# Substitutions in a nanobody against a Marinobacter antitoxin-domain protein

The target was the antitoxin Xre/MbcA/ParS-like toxin-binding domain-containing protein from Marinobacter.

Target sequence: MQTKITTDGKNLFVPIPAVIVSQAGFEAGQLVELTVSEGAICLNEAPEDLRDSDLERLVALVHSEALELFEGDARAKYRWLSLPQESLGGRKPSEMLGSEEGIDAVRLLICRLEHGSVP

Starting nanobody, numbered sequentially along the chain: QVQLVESGGGLVQAGGSLRLSCAASGFTFSNYFMWWYRQAPGKEREWVAAINSSGRITWYADSVKGRFTISRDNAKNTVYLQMNSLKPEDTAVYYCNVYLSFYAGPPANYWGQGTQVTVSA

In silico complex, binder last:
């Protein structure tokens, strides 16, 4: 079977026929890991732990929520993300976005700043 | 539109158990923290428990720690509060809560109508 690499001007896409996906033991909506080996692009089952795409989604939520905290002022948002926060033990929010625990801490801080009272 | 509907409250004797449920709709449930609060007659609403988006991390007020367990089922858009070893001082209206802060909509707290829990001595 043949398929074609396409683009929307920003990203590249490859439609994969459902029969090929099924024969490889995958399902629509399943997260996969992409690797390059000997000139081939390989799709493998993603690890059990929090996947990179889930982490990217959560980081996008941090940026959206922080932007709202600063009422759409992107310069203020990025400045805040780069400043040490006492409620984060002196760490910068930008340094904590590599884990679910760090992301949750930043999101909870944003919620506290919006509400004034949360756990 | 955002809607939270609590259920599972009732009358129970001290030492008993209840499980509260909160059915959520109108937002992407799996993206947000969920919270339980309670309000006893003549008192301010107080925080009880919280759970992160995935359900892997939970937080509890000191007064309920070890007795209450918050959980969620993201496939059913539902958050739960398992309440064990209930005491008369747990008598309150219990509310589930979500705070939505996203660029496309108004940031706000959303509350359910509440479910009454009454613990008799």
């Amino acid at each position: 079977m043949q398929t074609k690499i396409t683009t929307d001007g920003k990203n590249l896409f490859v439609p994969i026929p459902a029969v090929i996906v099924s024969q490889a033991g995958f399902e629509a909506g399943q997260l996969v890991e992409l690797t390059v080996s000997e000139g081939a692009i390989c799709l493998n089952e993603a690890p059990e732990d929090l996947r990179d795409s889930d982490l990217e989604r959560l980081v996008a939520l941090v940026h959206s929520e922080a932007l709202e905290l600063f009422e759409g002022d992107a310069r203020a948002k990025y400045r805040w993300l780069s400043l040490p926060q006492e409620s984060l033990g002196g760490r910068k929010p930008s340094e904590m976005l590599g884990s679910e625990e760090g992301i949750d801490a930043v999101r909870l801080l944003i919620c506290r700043l919006e509400h004034g009272s949360v756990p | 539109q955002v809607q939270l509907v609590e259920s599972g409250g009732g009358l129970v004797q001290a030492g008993g158990s209840l499980r509260l449920s909160c059915a959520a709709s109108g937002f992407t449930f799996s993206n947000y923290f969920m919270w339980w609060y309670r309000q006893a007659p003549g008192k301010e609403r107080e925080w009880v428990a919280a759970i992160n988006s995935s359900g892997r991390i939970t937080w509890y007020a000191d007064s309920v720690k070890g007795r209450f367990t918050i959980s969620r089922d993201n496939a059913k858009n539902t958050v739960y509060l398992q309440m064990n070893s209930l005491k008369p001082e747990d008598t309150a209206v219990y509310y589930c809560n979500v705070y939505l802060s996203f660029y496309a909509g108004p940031p706000a707290n959303y509350w359910g109508q509440g479910t009454q829990v009454t613990v008799s001595a």

All structures and binding outcomes were predicted by computer rather than measured.

## Trial 1: N31E

The N31E variant was predicted to bind more weakly than the running best, here the starting design. In the binder's CDR1, Asn31 had hydrogen-bonded to target Arg57, packed against Leu61 and made a backbone hydrogen bond with Arg107. Glutamate might seem a natural partner for arginine, but the variant could not be docked reliably. The shorter, neutral amide may have fitted better beside the leucine.

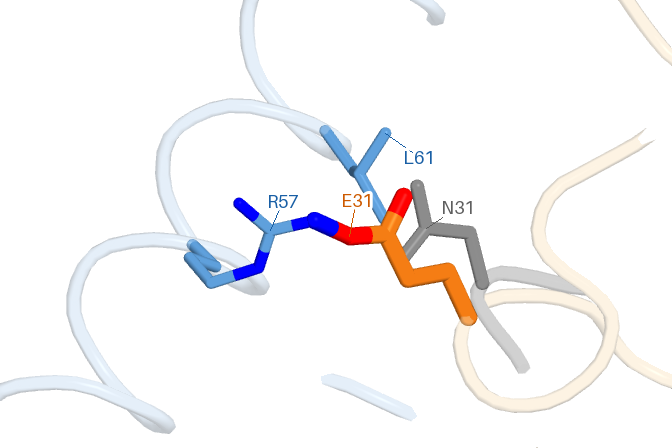
N31E near target Arg57 and Leu61, with the old side chain gray, the new one orange and target residues blue. The close-ups each come from a single predicted structure, whose polar contacts are dashed; the text follows the consensus of the predictions, so the two can differ.

## Trial 2: S101T/F102Y

The modelled interaction of the S101T/F102Y variant lost strength against the running best. In CDR3, Ser101 had only grazed target Glu65 and Glu68, and Phe102 had grazed Ser64 and Glu68. The substitutions added a methyl and a hydroxyl, respectively. The resulting placement was uncertain, and the slight original contacts did not explain the loss.

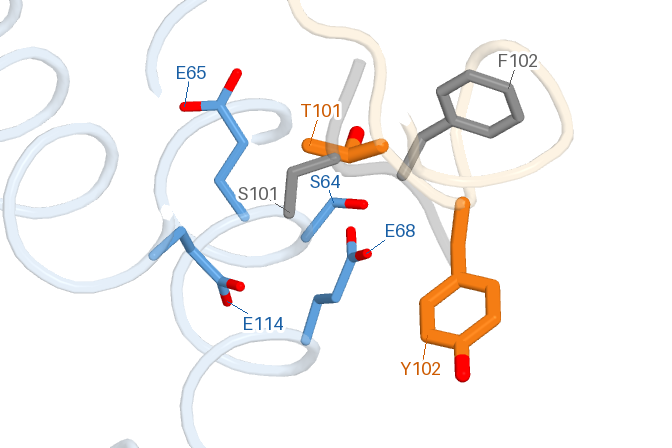
S101T/F102Y near target Ser64, Glu65, Glu68 and Glu114.

## Trial 3: F102R/Y103V

After F102R/Y103V, the binder was expected to hold the target more tightly than the running best did. Both CDR3 aromatics had made only glancing contact, Phe102 with target Ser64 and Glu68, and Tyr103 with Ser64 and Leu67. Arg102 and Val103 each made a backbone hydrogen bond with Glu68, while binder Arg56 gained a salt bridge to target Glu101.

Shedding the rings may have let the loop settle against the helix, and a positive charge plausibly suited its acidic surface. Neither substitution could take sole credit, and both were carried forward.

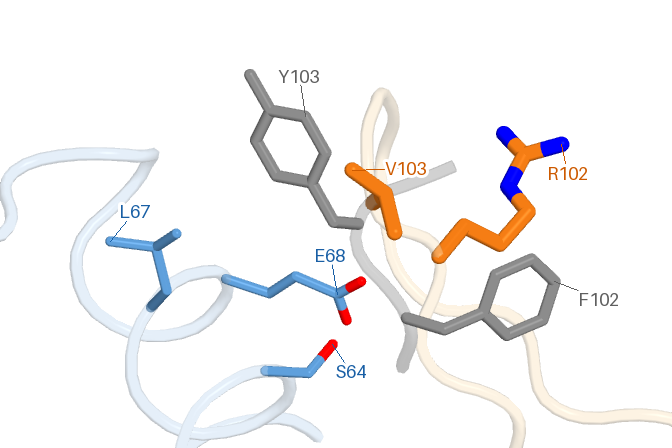
F102R/Y103V near target Ser64, Leu67 and Glu68.

## Trial 4: F33Y/S54A

With F33Y/S54A, the binder was predicted to rank far below the running best. Phe33 in CDR1 had packed against target Asp104 and Leu108, and Ser54 in CDR2 had hydrogen-bonded to target Glu100. The pair added a hydroxyl to a packed ring and removed one from a polar contact. Either change could have been costly, and no dependable arrangement of the complex emerged.

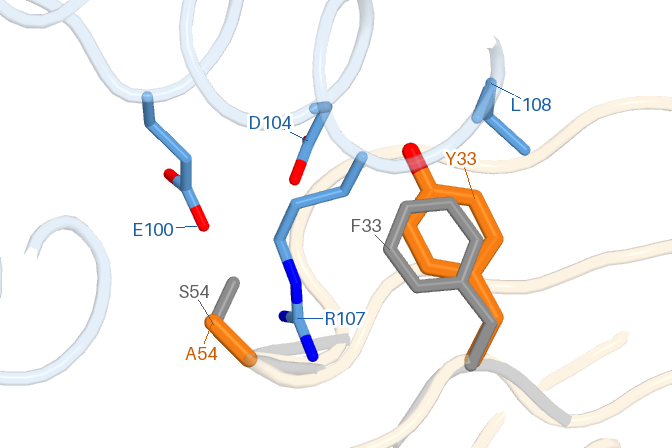
F33Y/S54A laid onto the earlier design's pose, near target Glu100, Asp104, Arg107 and Leu108.

## Trial 5: R56W

The R56W variant was expected to bind far more weakly than the running best. Arg56 in CDR2 had formed salt bridges with target Glu100 and Glu101, whereas the tryptophan variant had no reliable binding position. A bulky, neutral ring could not supply the positive charge that this acidic patch seemed to favor.

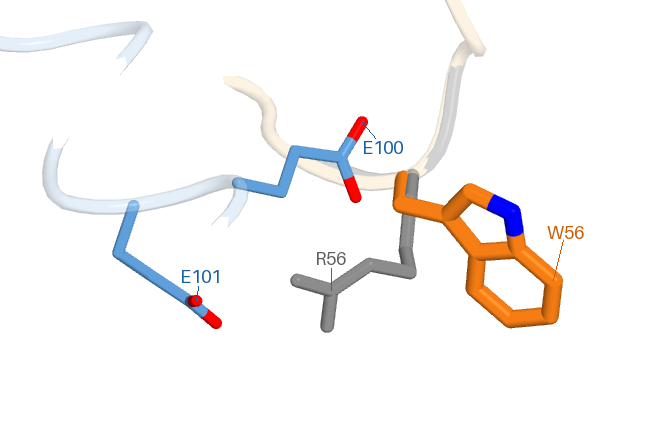
R56W laid onto the earlier design's pose, near target Glu100 and Glu101.

## Trial 6: N52W/R102H

The computed interaction of the N52W/R102H variant lost much strength against the running best. Asn52 in CDR2 had hydrogen-bonded to target Glu100 and Asp104 and nestled against the latter, while binder Arg102 had made a backbone hydrogen bond with Glu68. The variant's placement was unresolved. Tryptophan may have crowded a compact polar site, and histidine offered less reach and charge than arginine, but their effects could not be separated.

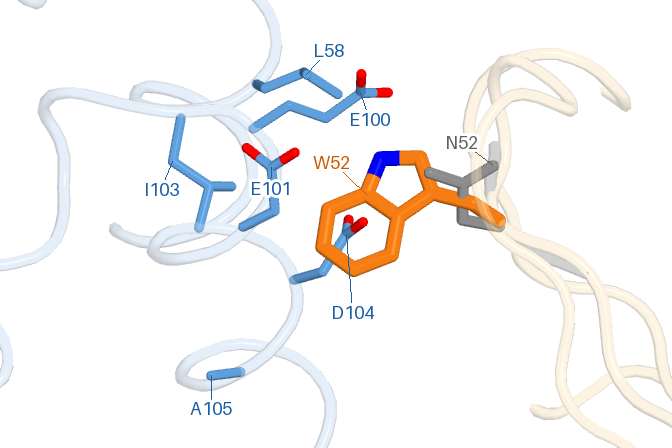
N52W laid onto the earlier design's pose, near target Leu58, Glu100, Glu101, Ile103, Asp104 and Ala105.

## Trial 7: R56N

After R56N, the binder was predicted to hold the target far more loosely than the running best did. Asparagine was polar, but too short and uncharged to reproduce Arg56's salt bridges with target Glu100 and Glu101, and no convincing complex formed. Since a large aromatic and a small amide had both fared badly, the position probably needed arginine's charge and reach.

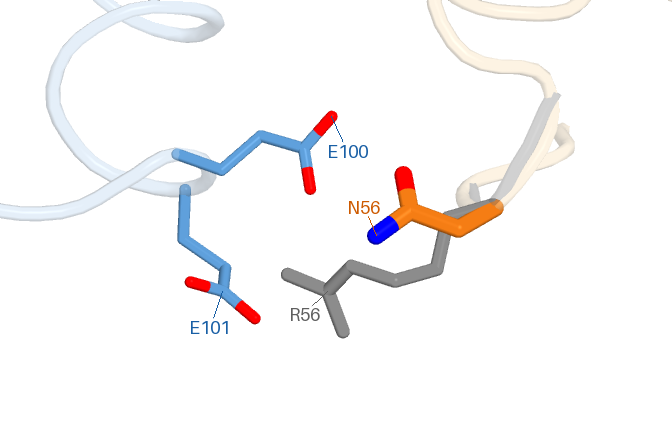
R56N laid onto the earlier design's pose, near target Glu100 and Glu101.

## Trial 8: I57T

With I57T, the modelled binder ranked far above the running best. Ile57 in CDR2 had packed against target Glu101, whereas Thr57 only brushed target Asp104. Binder Arg56 lost its salt bridge to Glu101, and Arg102 lost its backbone hydrogen bond with Glu68.

These contacts did not explain the gain. One possibility was that a smaller, more polar side chain sat more comfortably beside the target's carboxylates. I57T was carried forward.

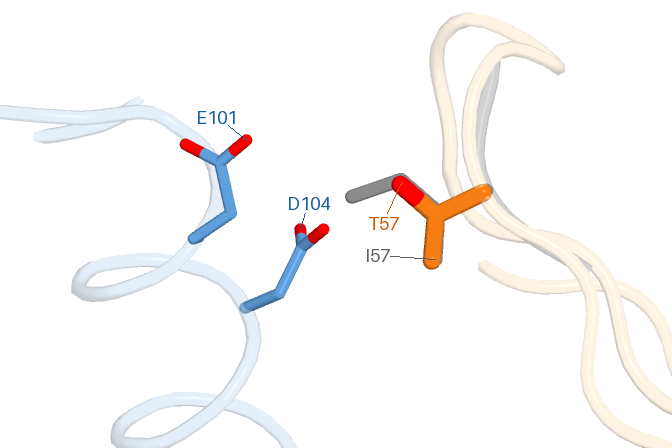
I57T near target Glu101 and Asp104.

## Trial 9: R102M

The R102M variant was expected to bind far more weakly than the running best. Binder Arg102 had by then been only lightly touching target Glu68, and Met102 made no lasting contact at all. Binder Tyr99 also traded packing on target Val118 for Glu114. Methionine kept a long, flexible chain but lacked the charge, suggesting that attraction to the acidic helix mattered even without close contact.

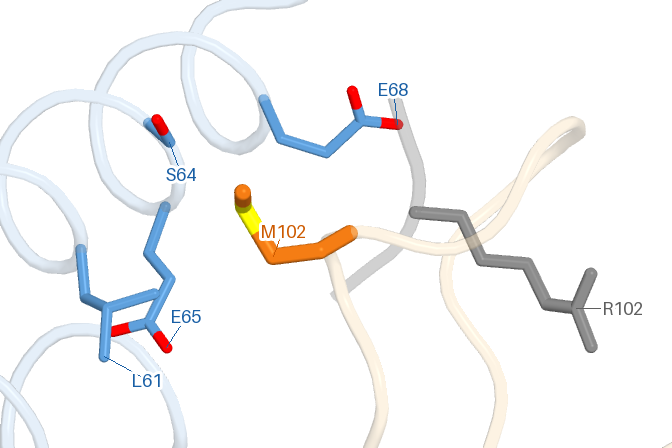
R102M near target Leu61, Ser64, Glu65 and Glu68.

## Trial 10: A104S/P107G

The predicted interaction of the A104S/P107G variant lost strength against the running best. In CDR3, neither Ala104 nor Ser104 engaged the target consistently. Binder Pro107 had packed against target Glu114, while Gly107 made a backbone hydrogen bond with Glu68 instead. Replacing rigid proline with flexible glycine may have cost more than that bond returned, although the serine could also have contributed.

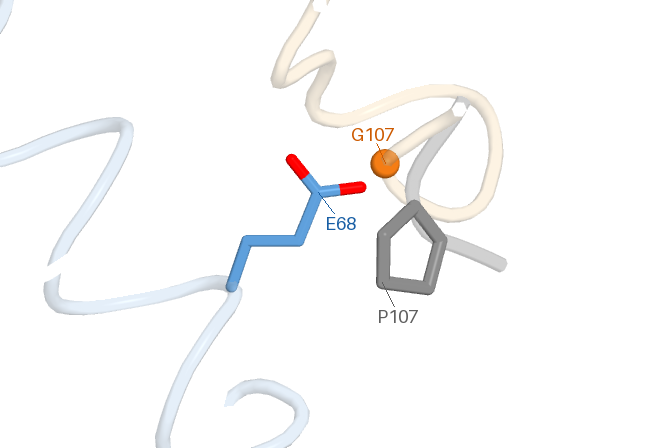
P107G near target Glu68, with the old binder laid onto the new pose.

## Trial 11: Y32L/Y99F

After Y32L/Y99F, the modelled binder held the target far more loosely than the running best did. Tyr32 in CDR1 had skimmed target Glu65 and Arg107, and Tyr99 in CDR3 had packed against Cys111, His115 and Val118. The variant gave no trustworthy pose. Losing the ring at 32 might have altered the loop's shape, or losing the hydroxyl at 99 might have unsettled its packing.

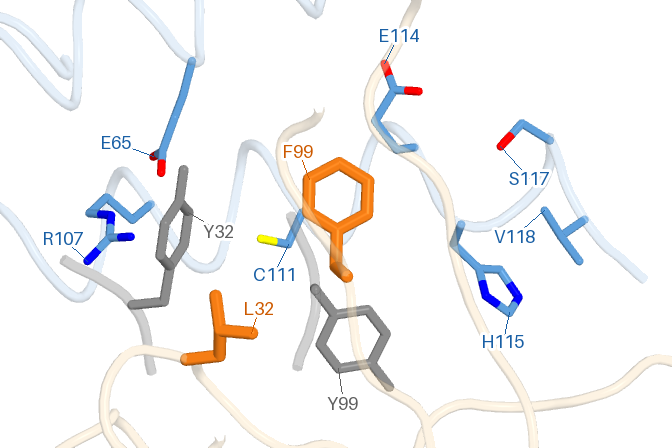
Y32L/Y99F near target Glu65, Arg107, Cys111, Glu114, His115, Ser117 and Val118.

## Trial 12: S53T

With S53T, the binder was predicted to rank above the running best. Ser53 in CDR2 had hydrogen-bonded to target Arg107, whereas Thr53 lightly touched Leu58, Glu100 and Arg107. Binder Val103 gained packing on target Ser64, and binder Pro107 lost its packing on Glu114. The extra methyl may have improved the local fit enough to outweigh the hydrogen bond, though the contacts gave no clear answer. S53T was carried forward.

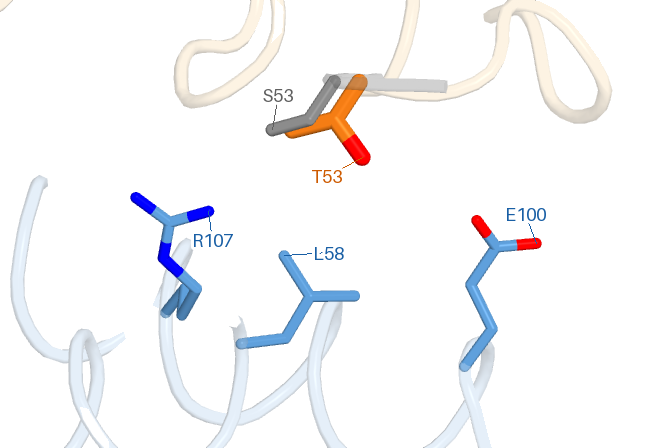
S53T near target Leu58, Glu100 and Arg107.

## Trial 13: A108G

The A108G variant was predicted to show weaker binding than the running best. At this CDR3 position, alanine and glycine both just grazed target His115, and binder Ser101 even gained a hydrogen bond to Glu65. The contacts thus left the decline unexplained, but glycine may have made the loop more flexible and costlier to order on binding.

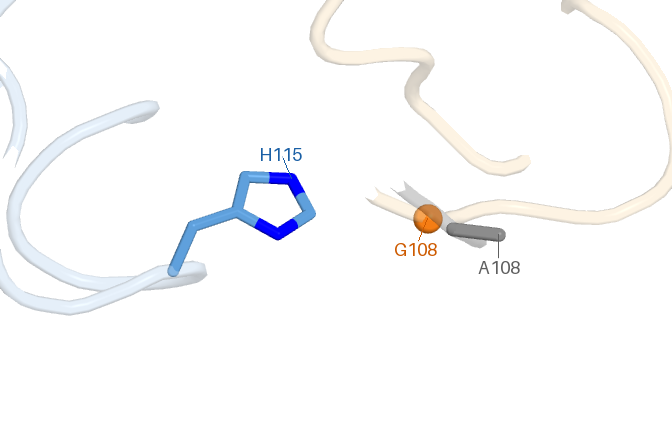
A108G near target His115.

## Trial 14: Y99T

The modelled interaction of the Y99T variant lost considerable strength against the running best. Binder Tyr99 had spanned target Cys111, His115 and Val118, but Thr99 packed only against His115. Framework Tyr37 also lost its packing on target Pro119, and binder Val103 lost its packing on Ser64. Threonine retained a hydroxyl, so the missing ring and reach probably explained the loss.

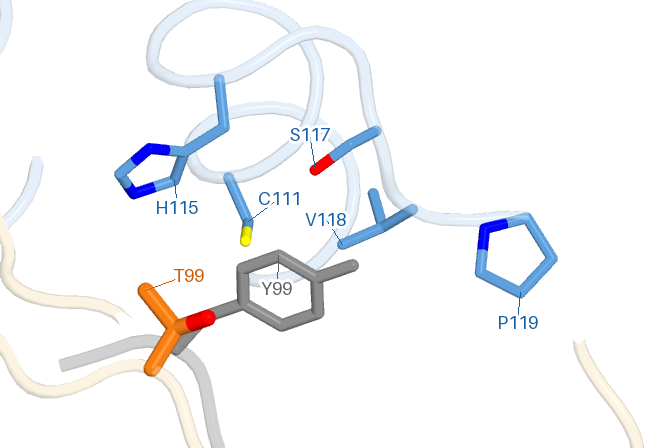
Y99T near target Cys111, His115, Ser117, Val118 and Pro119.

## Trial 15: A104S/A108G

After A104S/A108G, the binder was expected to hold the target more loosely than the running best did. Binder position 104 again had no persistent contact as alanine or serine, and Gly108 lacked even Ala108's faint touch on target His115. A108G alone had already been unfavorable, and adding the serine did not rescue it.

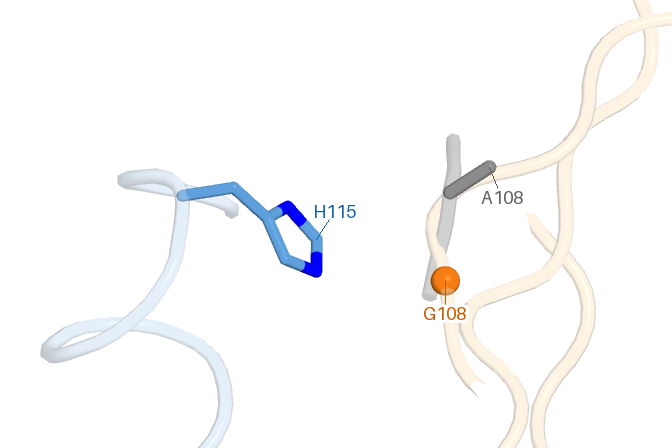
A108G near target His115.

## Trial 16: N52Q/T57E

With N52Q/T57E, the modelled binder ranked far below the running best. Binder Asn52 had hydrogen-bonded to and packed against target Asp104, which Thr57 had lightly touched. The variant could not be placed with confidence. Glutamine's extra length may have misaligned the amide, and binder Glu57 may have been repelled by target Glu100, Glu101 and Asp104. Neither was tested alone.

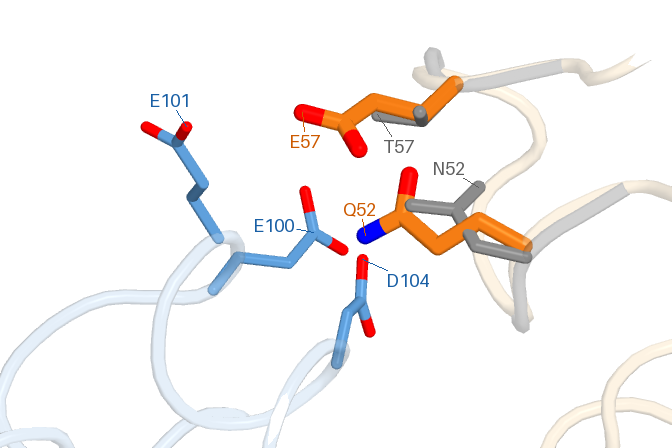
N52Q/T57E laid onto the earlier design's pose, near target Glu100, Glu101 and Asp104.

## Trial 17: F33Y

The F33Y variant was predicted to bind far more weakly than the running best. Binder Phe33 had packed against target Asp104 and Leu108, and tyrosine again left the pose uncertain. The added hydroxyl perhaps lacked room or a suitable partner. This substitution could have sufficed for the loss in trial 4, leaving the effect of S54A unknown.

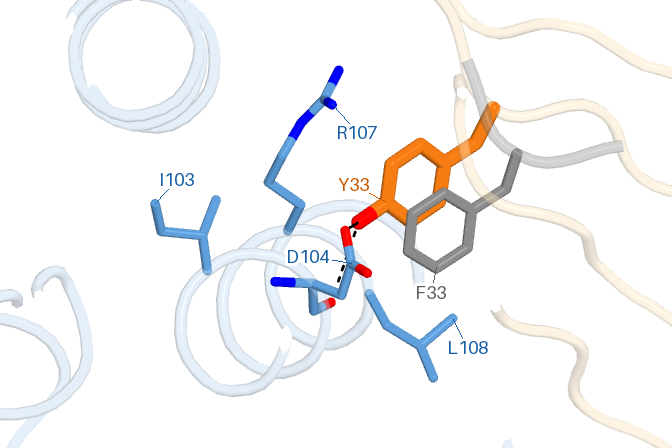
F33Y near target Ile103, Asp104, Arg107 and Leu108.

## Trial 18: L100Y

The computed interaction of the L100Y variant lost much strength against the running best. Leu100 in CDR3 had only brushed target His115, and Tyr100 had no stable target contact.

Elsewhere, binder Tyr99 swapped packing on Val118 for Glu114, Tyr37 lost its packing on Pro119, and Arg102 lost its packing on Glu68. Binder Pro107 gained packing on Glu68, and Asn109 gained a hydrogen bond to His115. These scattered changes suggested that the larger ring had reshaped the loop.

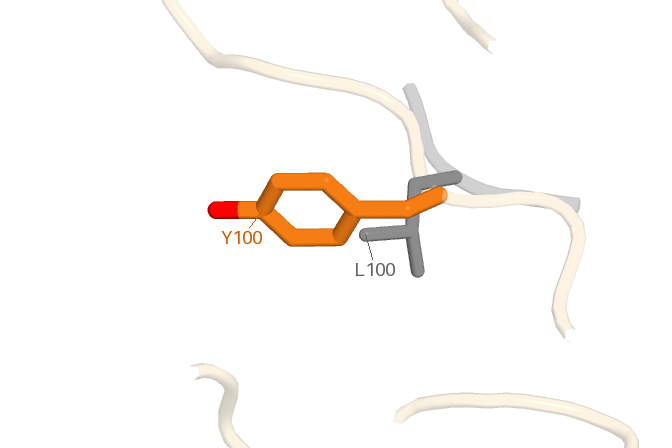
L100Y, with no target residue close enough to be drawn.

## Trial 19: F33L

After F33L, the binder was predicted to hold the target far more loosely than the running best did. Leu33 retained Phe33's packing on target Leu108 but not on Asp104, which binder Trp59 now contacted. Binder Tyr99 gained packing on Glu114 and Asn109 on His115, but Tyr99 lost Val118 and Tyr37 lost Pro119. With tyrosine also disfavored, the site seemed to need phenylalanine's particular size and flat, nonpolar shape.

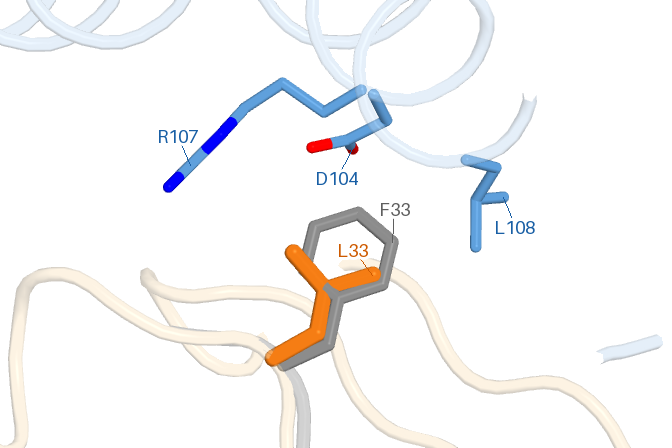
F33L near target Asp104, Arg107 and Leu108.

## The final design and what the target favored

The overall best came from trial 12 and carried S53T/I57T/F102R/Y103V. It had a confidently modelled interface and was predicted to bind far better than the starting design.

Final sequence: QVQLVESGGGLVQAGGSLRLSCAASGFTFSNYFMWWYRQAPGKEREWVAAINTSGRTTWYADSVKGRFTISRDNAKNTVYLQMNSLKPEDTAVYYCNVYLSRVAGPPANYWGQGTQVTVSA

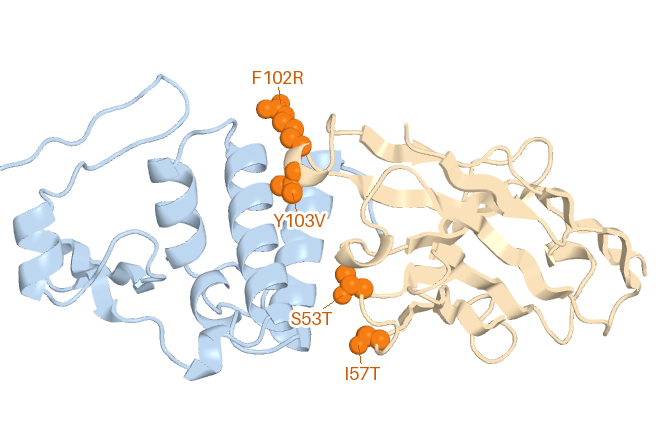
The whole final complex, with the target pale blue, the binder pale orange and side chains that differ from the start as orange spheres.

The predictions favored aromatic packing over the target's C-terminal region. Binder Phe33 lay against Asp104 and Leu108, and Tyr99 covered Cys111, His115 and Val118. Binder Trp35, Tyr37, Trp47 and Trp59, none of them varied, extended this surface over target Leu108, Val118 and Pro119.

Around the acidic patches, the predictions favored positive or compact polar side chains. Binder Arg56 formed a salt bridge with target Glu100, and Arg102 with Glu68, while neighboring Val103 packed on Ser64. Binder Asn52 and Ser54 hydrogen-bonded to target Asp104 and Glu100, respectively, and Asn31 to Arg57. Threonine was preferred at binder positions 53 and 57 despite making little direct contact.

The predictions argued against neutralizing binder Arg56 or Arg102, replacing Phe33, shrinking Tyr99, enlarging Leu100, or introducing glutamate at 31 or glycine at 108. Changes to binder Asn52 and Pro107 also looked unfavorable, though they were tested only alongside other substitutions.